Engineer: The target is a DUF4468 domain-containing protein from Sphingobacterium: MKRILLLTFMLIGCRLFAQEWKVVEWDGKSQGEIRSALKVWVADYFKSAKNVIQLDELDRIIIKGNNGIYEVSETKYGSIPVDYTLNFTIDFQIKDSKFRYLVKDLILKTPLVSFTPESLKLANDENRTAALKYKGNSRKAMESGADAIDRVLDRSKIFLSHLSEDIESIPLKTKSETENW

The starting minibinder is: MIRILRILKRAGSKRSIEEAIKLLEEALKQLKDGKKKSGDEDEEDEETIEDAEDLIELAKNSPPANAIQYLGYIILIIEELIKRQRKRRRKRRR

Folding the sequences together gives this model.
């Protein structure tokens, strides 16, 4: 009971990235027209709609996408790649003259392990605190590695912010393209 | 030693991280034992080995996200030690 309540509180209070439904108005477009436009946007954005679309129905499109983030931790003996892939889901729900979307299921992956952004941040902050117990090359390595992870988290946040802006701009960009051909 | 690097590239779980730590610890012990038997001693290597041993203990006591980076660092150290050993053997040949 006490541990379950604590975990629930930490999950609610420790979200690093906004995960909420956002409504995008698209006056003058039917549900079918919006569905078609979203599929075109997905194909342009991800370079292949076929590989990312998981569900494609009149009222709902589900996308599983990814974005590679490459960072480096410098050490006395060389550079260590800190190479993550941000996996995410976009859930589009479509009606006449509008759609809403939710970006969810955020996972930062390496070939070795996977993390939520929150678990990666928590582990990295604990490692920074632990680094204070060390000196010399060990401390420098811990700090350099922690800095690289913080940059991965920052670049993930920036990417997700730009993704949301790009989604919310779909009606304007589509209007411009159809009017200027 | 190259086999250990290949295994680490393919590992994708916490259990695989613990196995990787064991393999690197064993590799370092073999390298230290080989240095004793061949008489290939160097003070710079001793300091470098201590860095690797510290990082092994750190990896054992760290969360997976951080342990992976320490494994990478340990691998770099082992590669450096092998590189130094090869250079010393070339200098002694005539």

Analyst: All structures and binding effects here are computed predictions, and none has been measured.

Engineer: What happens with isoleucine in place of the binder's Ala65 and serine in place of Asn66?

Analyst: Predicted binding is about the same, so the starting design remains the incumbent. Both sit in the loop before helix 4. The larger Ile65 keeps the target's Phe115 and adds Ala123, while Ser66 turns packing against the target's Asn127 into a hydrogen bond. Binder Gln69 loses target Gly145, possibly offsetting those gains.

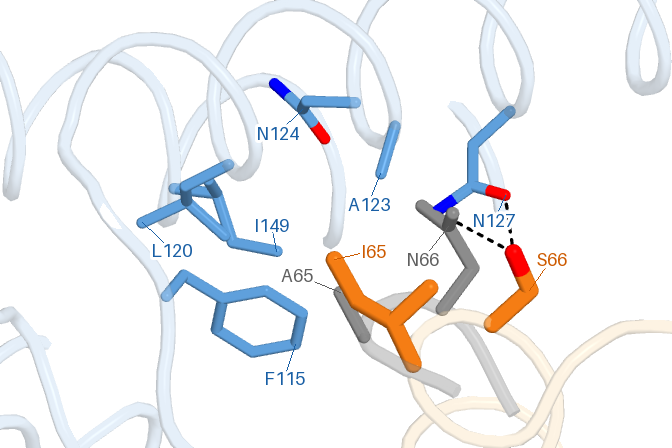
Isoleucine in place of Ala65 and serine in place of Asn66 near target Phe115, Ala123 and Asn127, with old side chains gray, new ones orange and target residues blue. Only one of the repeated predictions is pictured each time, with dashes for its possible hydrogen bonds; the text follows the consensus of the predictions, so the two can differ.

Engineer: And glutamate in place of Asn66?

Analyst: The modelled interaction holds steady, and the incumbent stays. Glu66 reaches beyond the target's Asn127 to Ala123 and Glu126, but repulsion between the glutamates may cancel the extra contact.

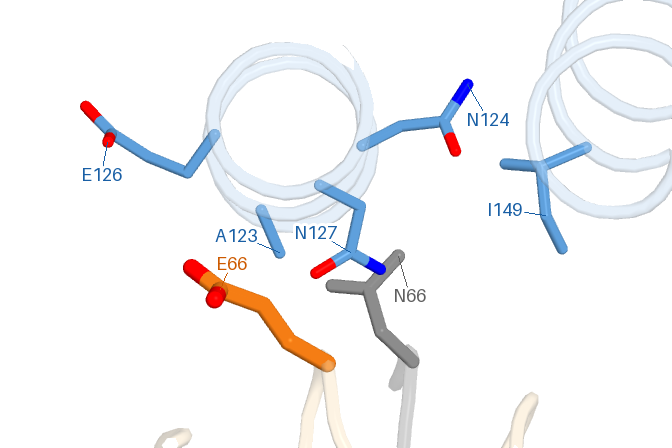
Glutamate in place of Asn66, beside target Ala123, Glu126 and Asn127.

Engineer: What about tyrosine in place of Leu55, tryptophan in place of Tyr73 and glutamate in place of Arg86?

Analyst: This variant scores far above the incumbent and replaces it. On helix 3, Leu55 has no stable contact, whereas Tyr55 reaches the target's Ala141. On helix 4, Trp73 keeps the target's Thr75, Ile80 and Ala141, giving up Tyr77 for Ser73 and Ser144. Position 86 stays off the interface. Larger rings plausibly fill the space around these small target side chains, though no mutation is isolated.

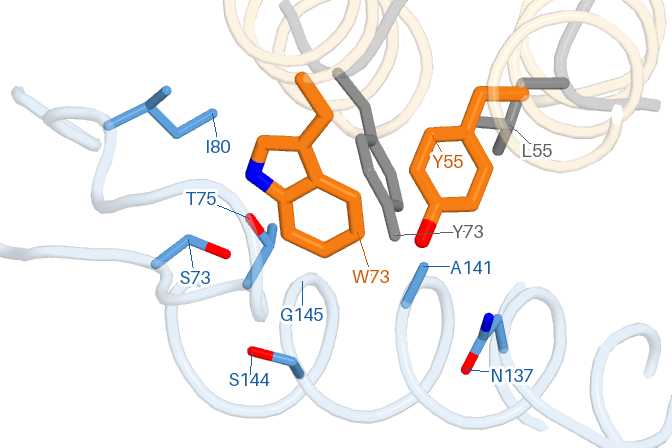
Tryptophan in place of Tyr73 and tyrosine in place of Leu55, with target Ser73, Thr75, Ile80 and Ala141.

Engineer: How about glutamate in place of Lys29, glycine in place of Ser62, methionine in place of Asn66 and serine in place of Tyr70?

Analyst: They are expected to make little difference and are not kept. Ser70, on helix 4, loses tyrosine's hydrogen bond to target Asn127 and its packing on Met142. Met66 lies against both, perhaps compensating. Gly62 drops a faint loop contact, and position 29 on helix 2 makes none.

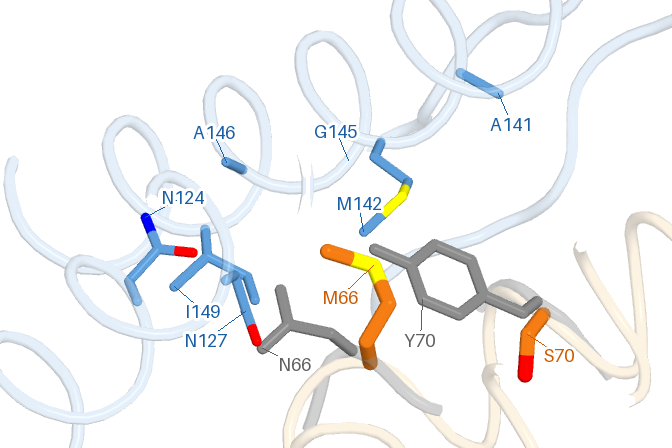
Methionine in place of Asn66 and serine in place of Tyr70, near target Asn127 and Met142.

Engineer: Serine in place of Ala65, with alanine in place of Ile77?

Analyst: The pair is predicted to strengthen binding and joins the incumbent. Ser65 adds target Val113 to its Phe115 contact. Ala77, on helix 4, still meets the target's Tyr77, which gains a hydrogen bond from binder Thr48. The smaller side chain may let that tyrosine settle, but either mutation could be responsible.

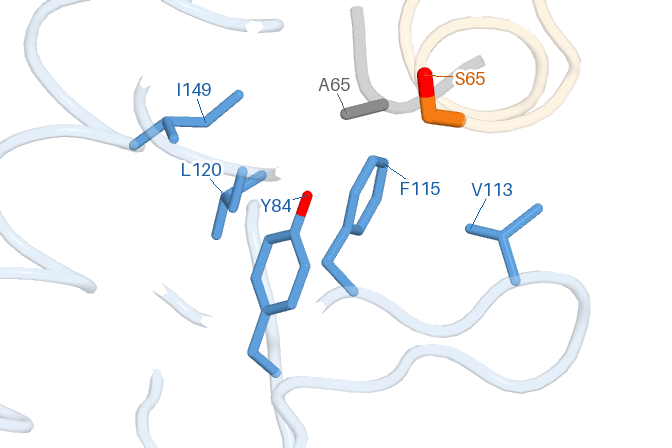
Serine in place of Ala65, beside target Val113 and Phe115.

Engineer: Asparagine in place of Asp40 and proline in place of Ser65?

Analyst: The modelled interaction gets weaker, so neither stays. Loop position 40 is off the interface. Pro65 keeps target Phe115 but loses Val113, and binder Tyr55 loses target Ala141. Proline's constrained backbone may shift the loop.

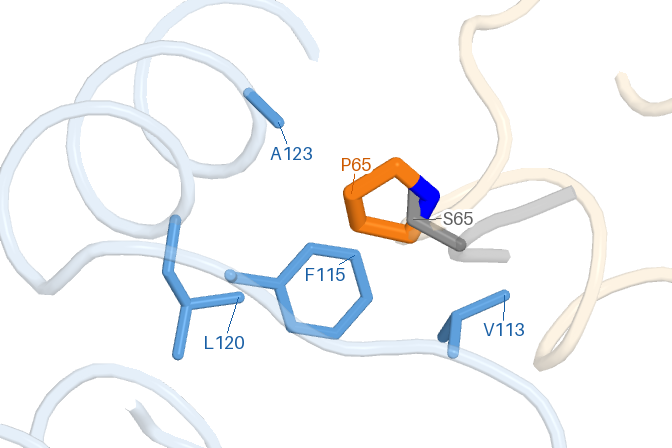
Proline in place of Ser65, near target Val113 and Phe115.

Engineer: What does methionine in place of Asn66 do alone?

Analyst: Predicted binding hardly moves, and the incumbent stands. A hydrogen bond to the target's Asn127 becomes a glancing touch, suggesting that bond is dispensable.

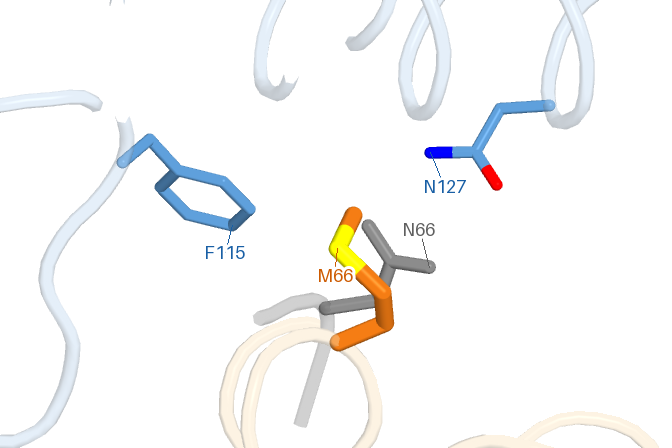
Methionine in place of Asn66, with target Phe115 and Asn127.

Engineer: Take isoleucine in place of Thr48, threonine in place of Asn66, and valine in place of both Ile75 and Leu76.

Analyst: That set is expected to hurt and is dropped. Ile48, on helix 3, lacks the hydroxyl that bonds to the target's Tyr77, and Thr66 only grazes Asn127. On helix 4, the shorter Val76 keeps target Tyr77 and Ile80 but misses Gly78, while position 75 makes no contact. A looser hold on the target's Tyr77 loop is a plausible cause.

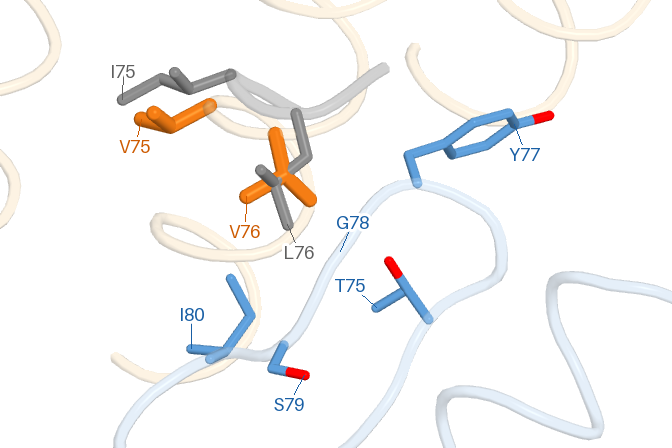
Valine in place of both Leu76 and Ile75, near target Tyr77, Gly78 and Ile80.

Engineer: And valine in place of Leu71?

Analyst: It scores above the incumbent and is carried forward. Neither residue at this helix 4 position has a steady target contact, and binder Ile17 even loses target Leu112. The contacts don't explain the gain.

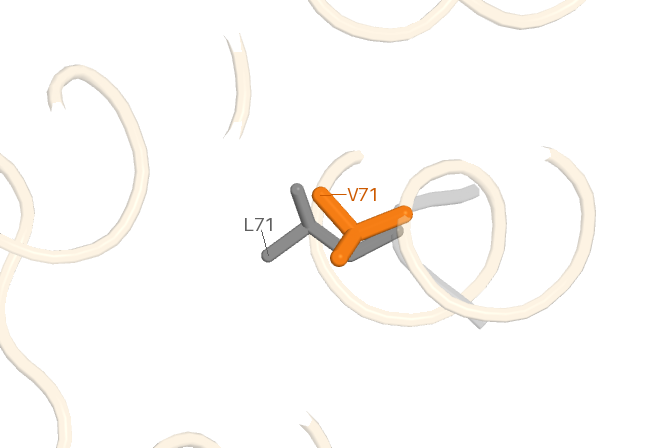
Valine in place of Leu71, with no target residue near enough to draw.

Engineer: Serine in place of Lys9 and phenylalanine in place of Gln69?

Analyst: They are predicted to weaken binding sharply, so the incumbent stays. On helix 4, Phe69 rests against the target's Ile149 but cannot make glutamine's hydrogen bond to target Ser73. On helix 1, Ser9 loses only slight contacts with target Ile80, Pro81 and Pro111. Position 69 therefore seems the likelier cause.

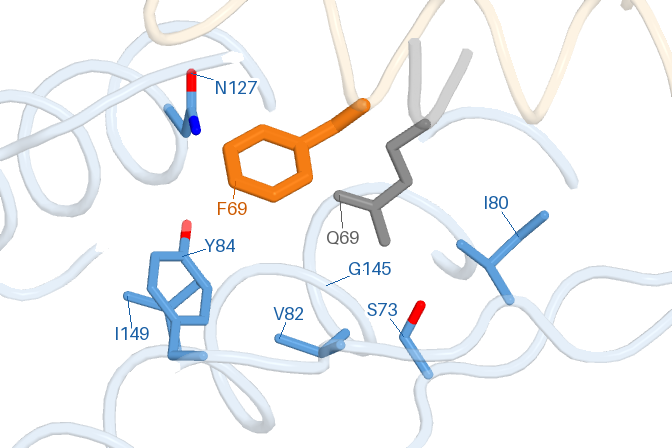
Phenylalanine in place of Gln69, near target Ser73, Val82 and Ile149.

Engineer: What of aspartate in place of Glu47, glycine in place of Asp51, leucine in place of Asn66 and aspartate in place of Ala77?

Analyst: The variant scores far below the incumbent and is discarded. It has no reliable pose, so only the old contacts offer clues. On helix 3, Glu47 forms a salt bridge with target Lys76, and Asp51 hydrogen-bonds to target Tyr77 and Asn137. Shortening one and removing the other's side chain could undo that network. Asp77 also brings charge where alanine meets an aromatic ring, and Leu66 cannot keep asparagine's side-chain bonding.

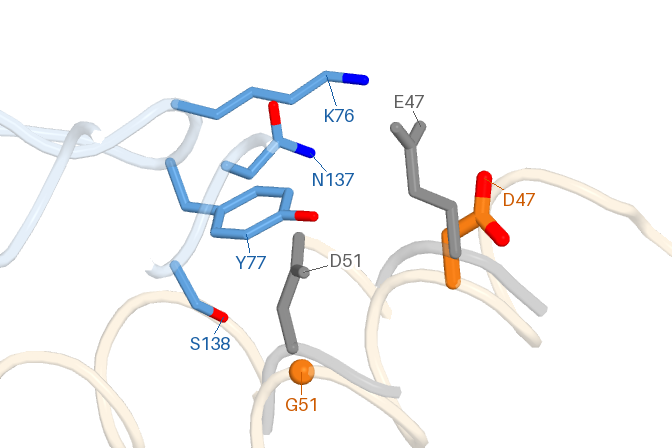
Glycine in place of Asp51 and aspartate in place of Glu47, overlaid on the earlier pose near target Lys76, Tyr77 and Asn137.

Engineer: Now leucine in place of Lys9, histidine in place of Glu47, leucine in place of Tyr55 and valine in place of Leu76?

Analyst: The modelled interaction gets much weaker, and none is kept. His47 loses the salt bridge to target Lys76 and the hydrogen bond to Asn137. Leu55 merely brushes target Ser138 and Ala141, where tyrosine packs. Val76 again misses target Gly78, and Leu9 loses lysine's faint contacts. The cost may be shared.

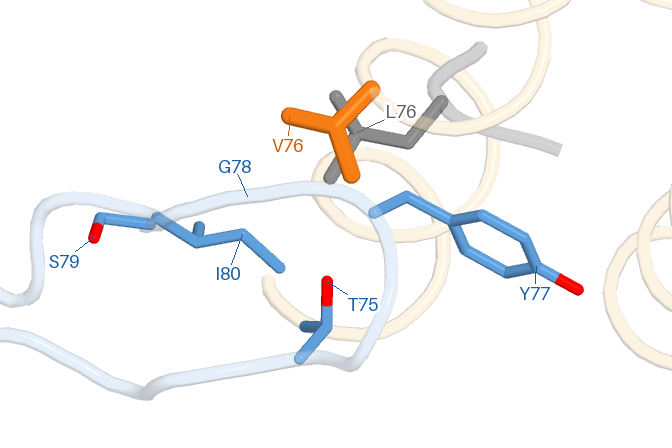
Valine in place of Leu76, beside target Tyr77, Gly78 and Ile80.

Engineer: And isoleucine in place of Thr48, glutamate in place of Asp54, alanine in place of Ser65 and valine in place of Leu76?

Analyst: These are expected to hurt badly, leaving the incumbent unchanged. Ile48 forfeits the hydrogen bond to target Tyr77, Ala65 loses Val113, and Val76 loses Gly78. On helix 3, Glu54 still bonds to target Ser138 but no longer packs against it. Every Val76 variant so far scores lower, though always alongside other mutations.

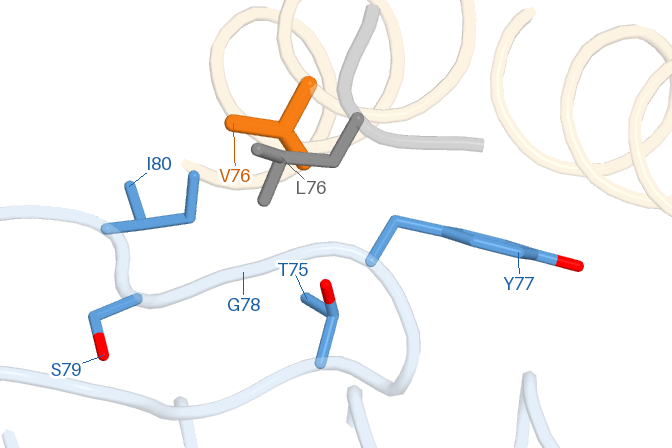
Valine in place of Leu76, with target Thr75, Tyr77, Gly78 and Ile80.

Engineer: What about arginine in place of both Ile2 and Lys37, asparagine in place of Pro63 and methionine in place of Asn66?

Analyst: This variant is predicted to strengthen binding and becomes the incumbent. The arginines, on helices 1 and 2, make no steady contact. Neither does Pro63, but Asn63 hydrogen-bonds to the target's Glu126, Asn127 and Ala123 backbone. Met66 trades its hydrogen bond for packing on target Asn127, Gly145 and Ile149. Since methionine alone is neutral in an earlier incumbent, Asn63's polar amide may be what matters, perhaps by reseating the loop.

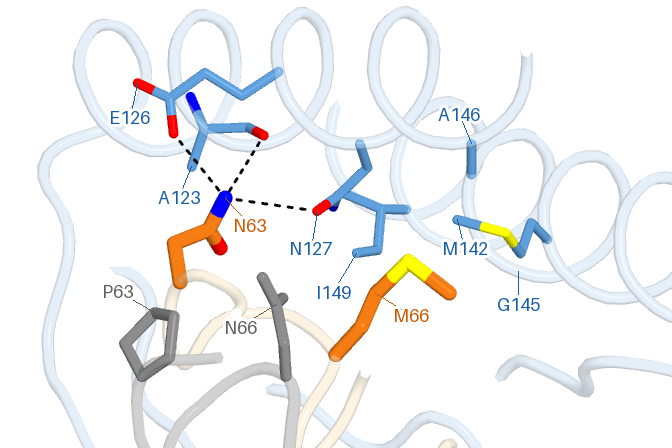
Methionine in place of Asn66 and asparagine in place of Pro63, near target Ala123, Glu126, Asn127 and Ile149.

Engineer: And leucine in place of Asp51, glutamate in place of Met66 and serine in place of Ala77?

Analyst: Predicted binding falls steeply, with no dependable pose, so the incumbent stays. Leucine cannot make Asp51's hydrogen bonds to target Tyr77, Asn137 and Ser138. Glu66, tolerated earlier, now brings charge where methionine meets target Ile149, and Ser77 adds polarity against the target's Tyr77. Any of these could contribute.

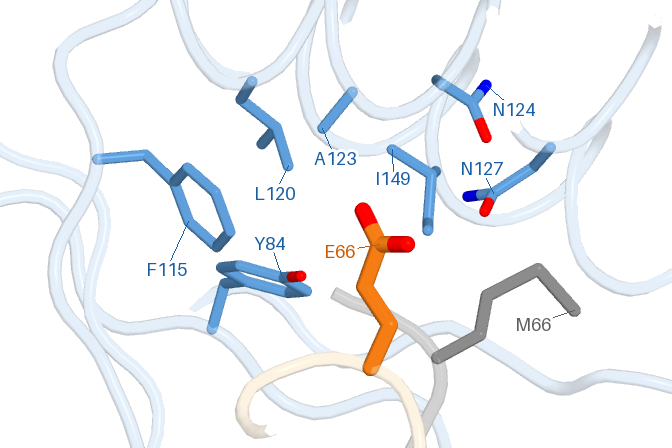
Glutamate in place of Met66, overlaid on the earlier pose near target Phe115, Asn127 and Ile149.

Engineer: Which design is best overall?

Analyst: The variant that introduces Asn63, which scores far above the start and has a confidently predicted interface: MRRILRILKRAGSKRSIEEAIKLLEEALKQLKDGKKRSGDEDEEDEETIEDAEDYIELAKNSNPSMAIQYVGWIILAIEELIKRQEKRRRKRRR

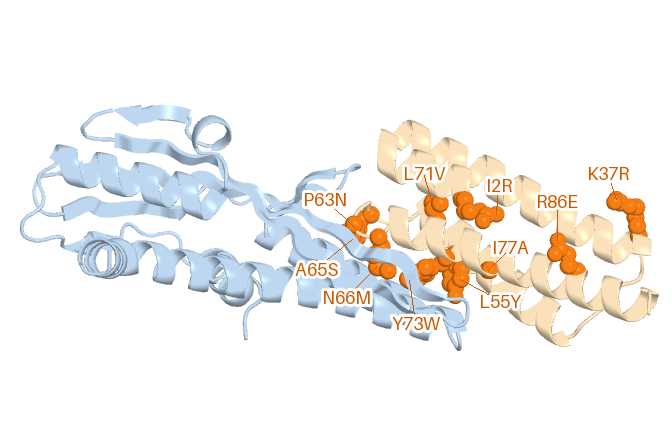
The final complex, with the target pale blue, the binder pale orange and side chains that differ from the start as orange spheres.

Engineer: What does this target want from a binder?

Analyst: The predictions favor a polar face on helix 3, with Glu47, Thr48, Asp51 and Asp54 engaging the target's Lys76, Tyr77, Asn137 and Ser138. They favor large aromatics at binder positions 55 and 73 around target Ala141, Gln69 bonding to target Ser73, and Leu76 and a small Ala77 against the target's Tyr77 loop. The binder's loop does best with polar Asn63 and Ser65, while position 66 tolerates several side chains. Val71 is expected to help without touching the target.

They disfavor removing helix 3's hydrogen-bonding groups, especially Asp51's, shortening Leu76, or using proline at 65, phenylalanine at 69 or polar residues at 77. Those cautions come from combined mutations, so each is an inference.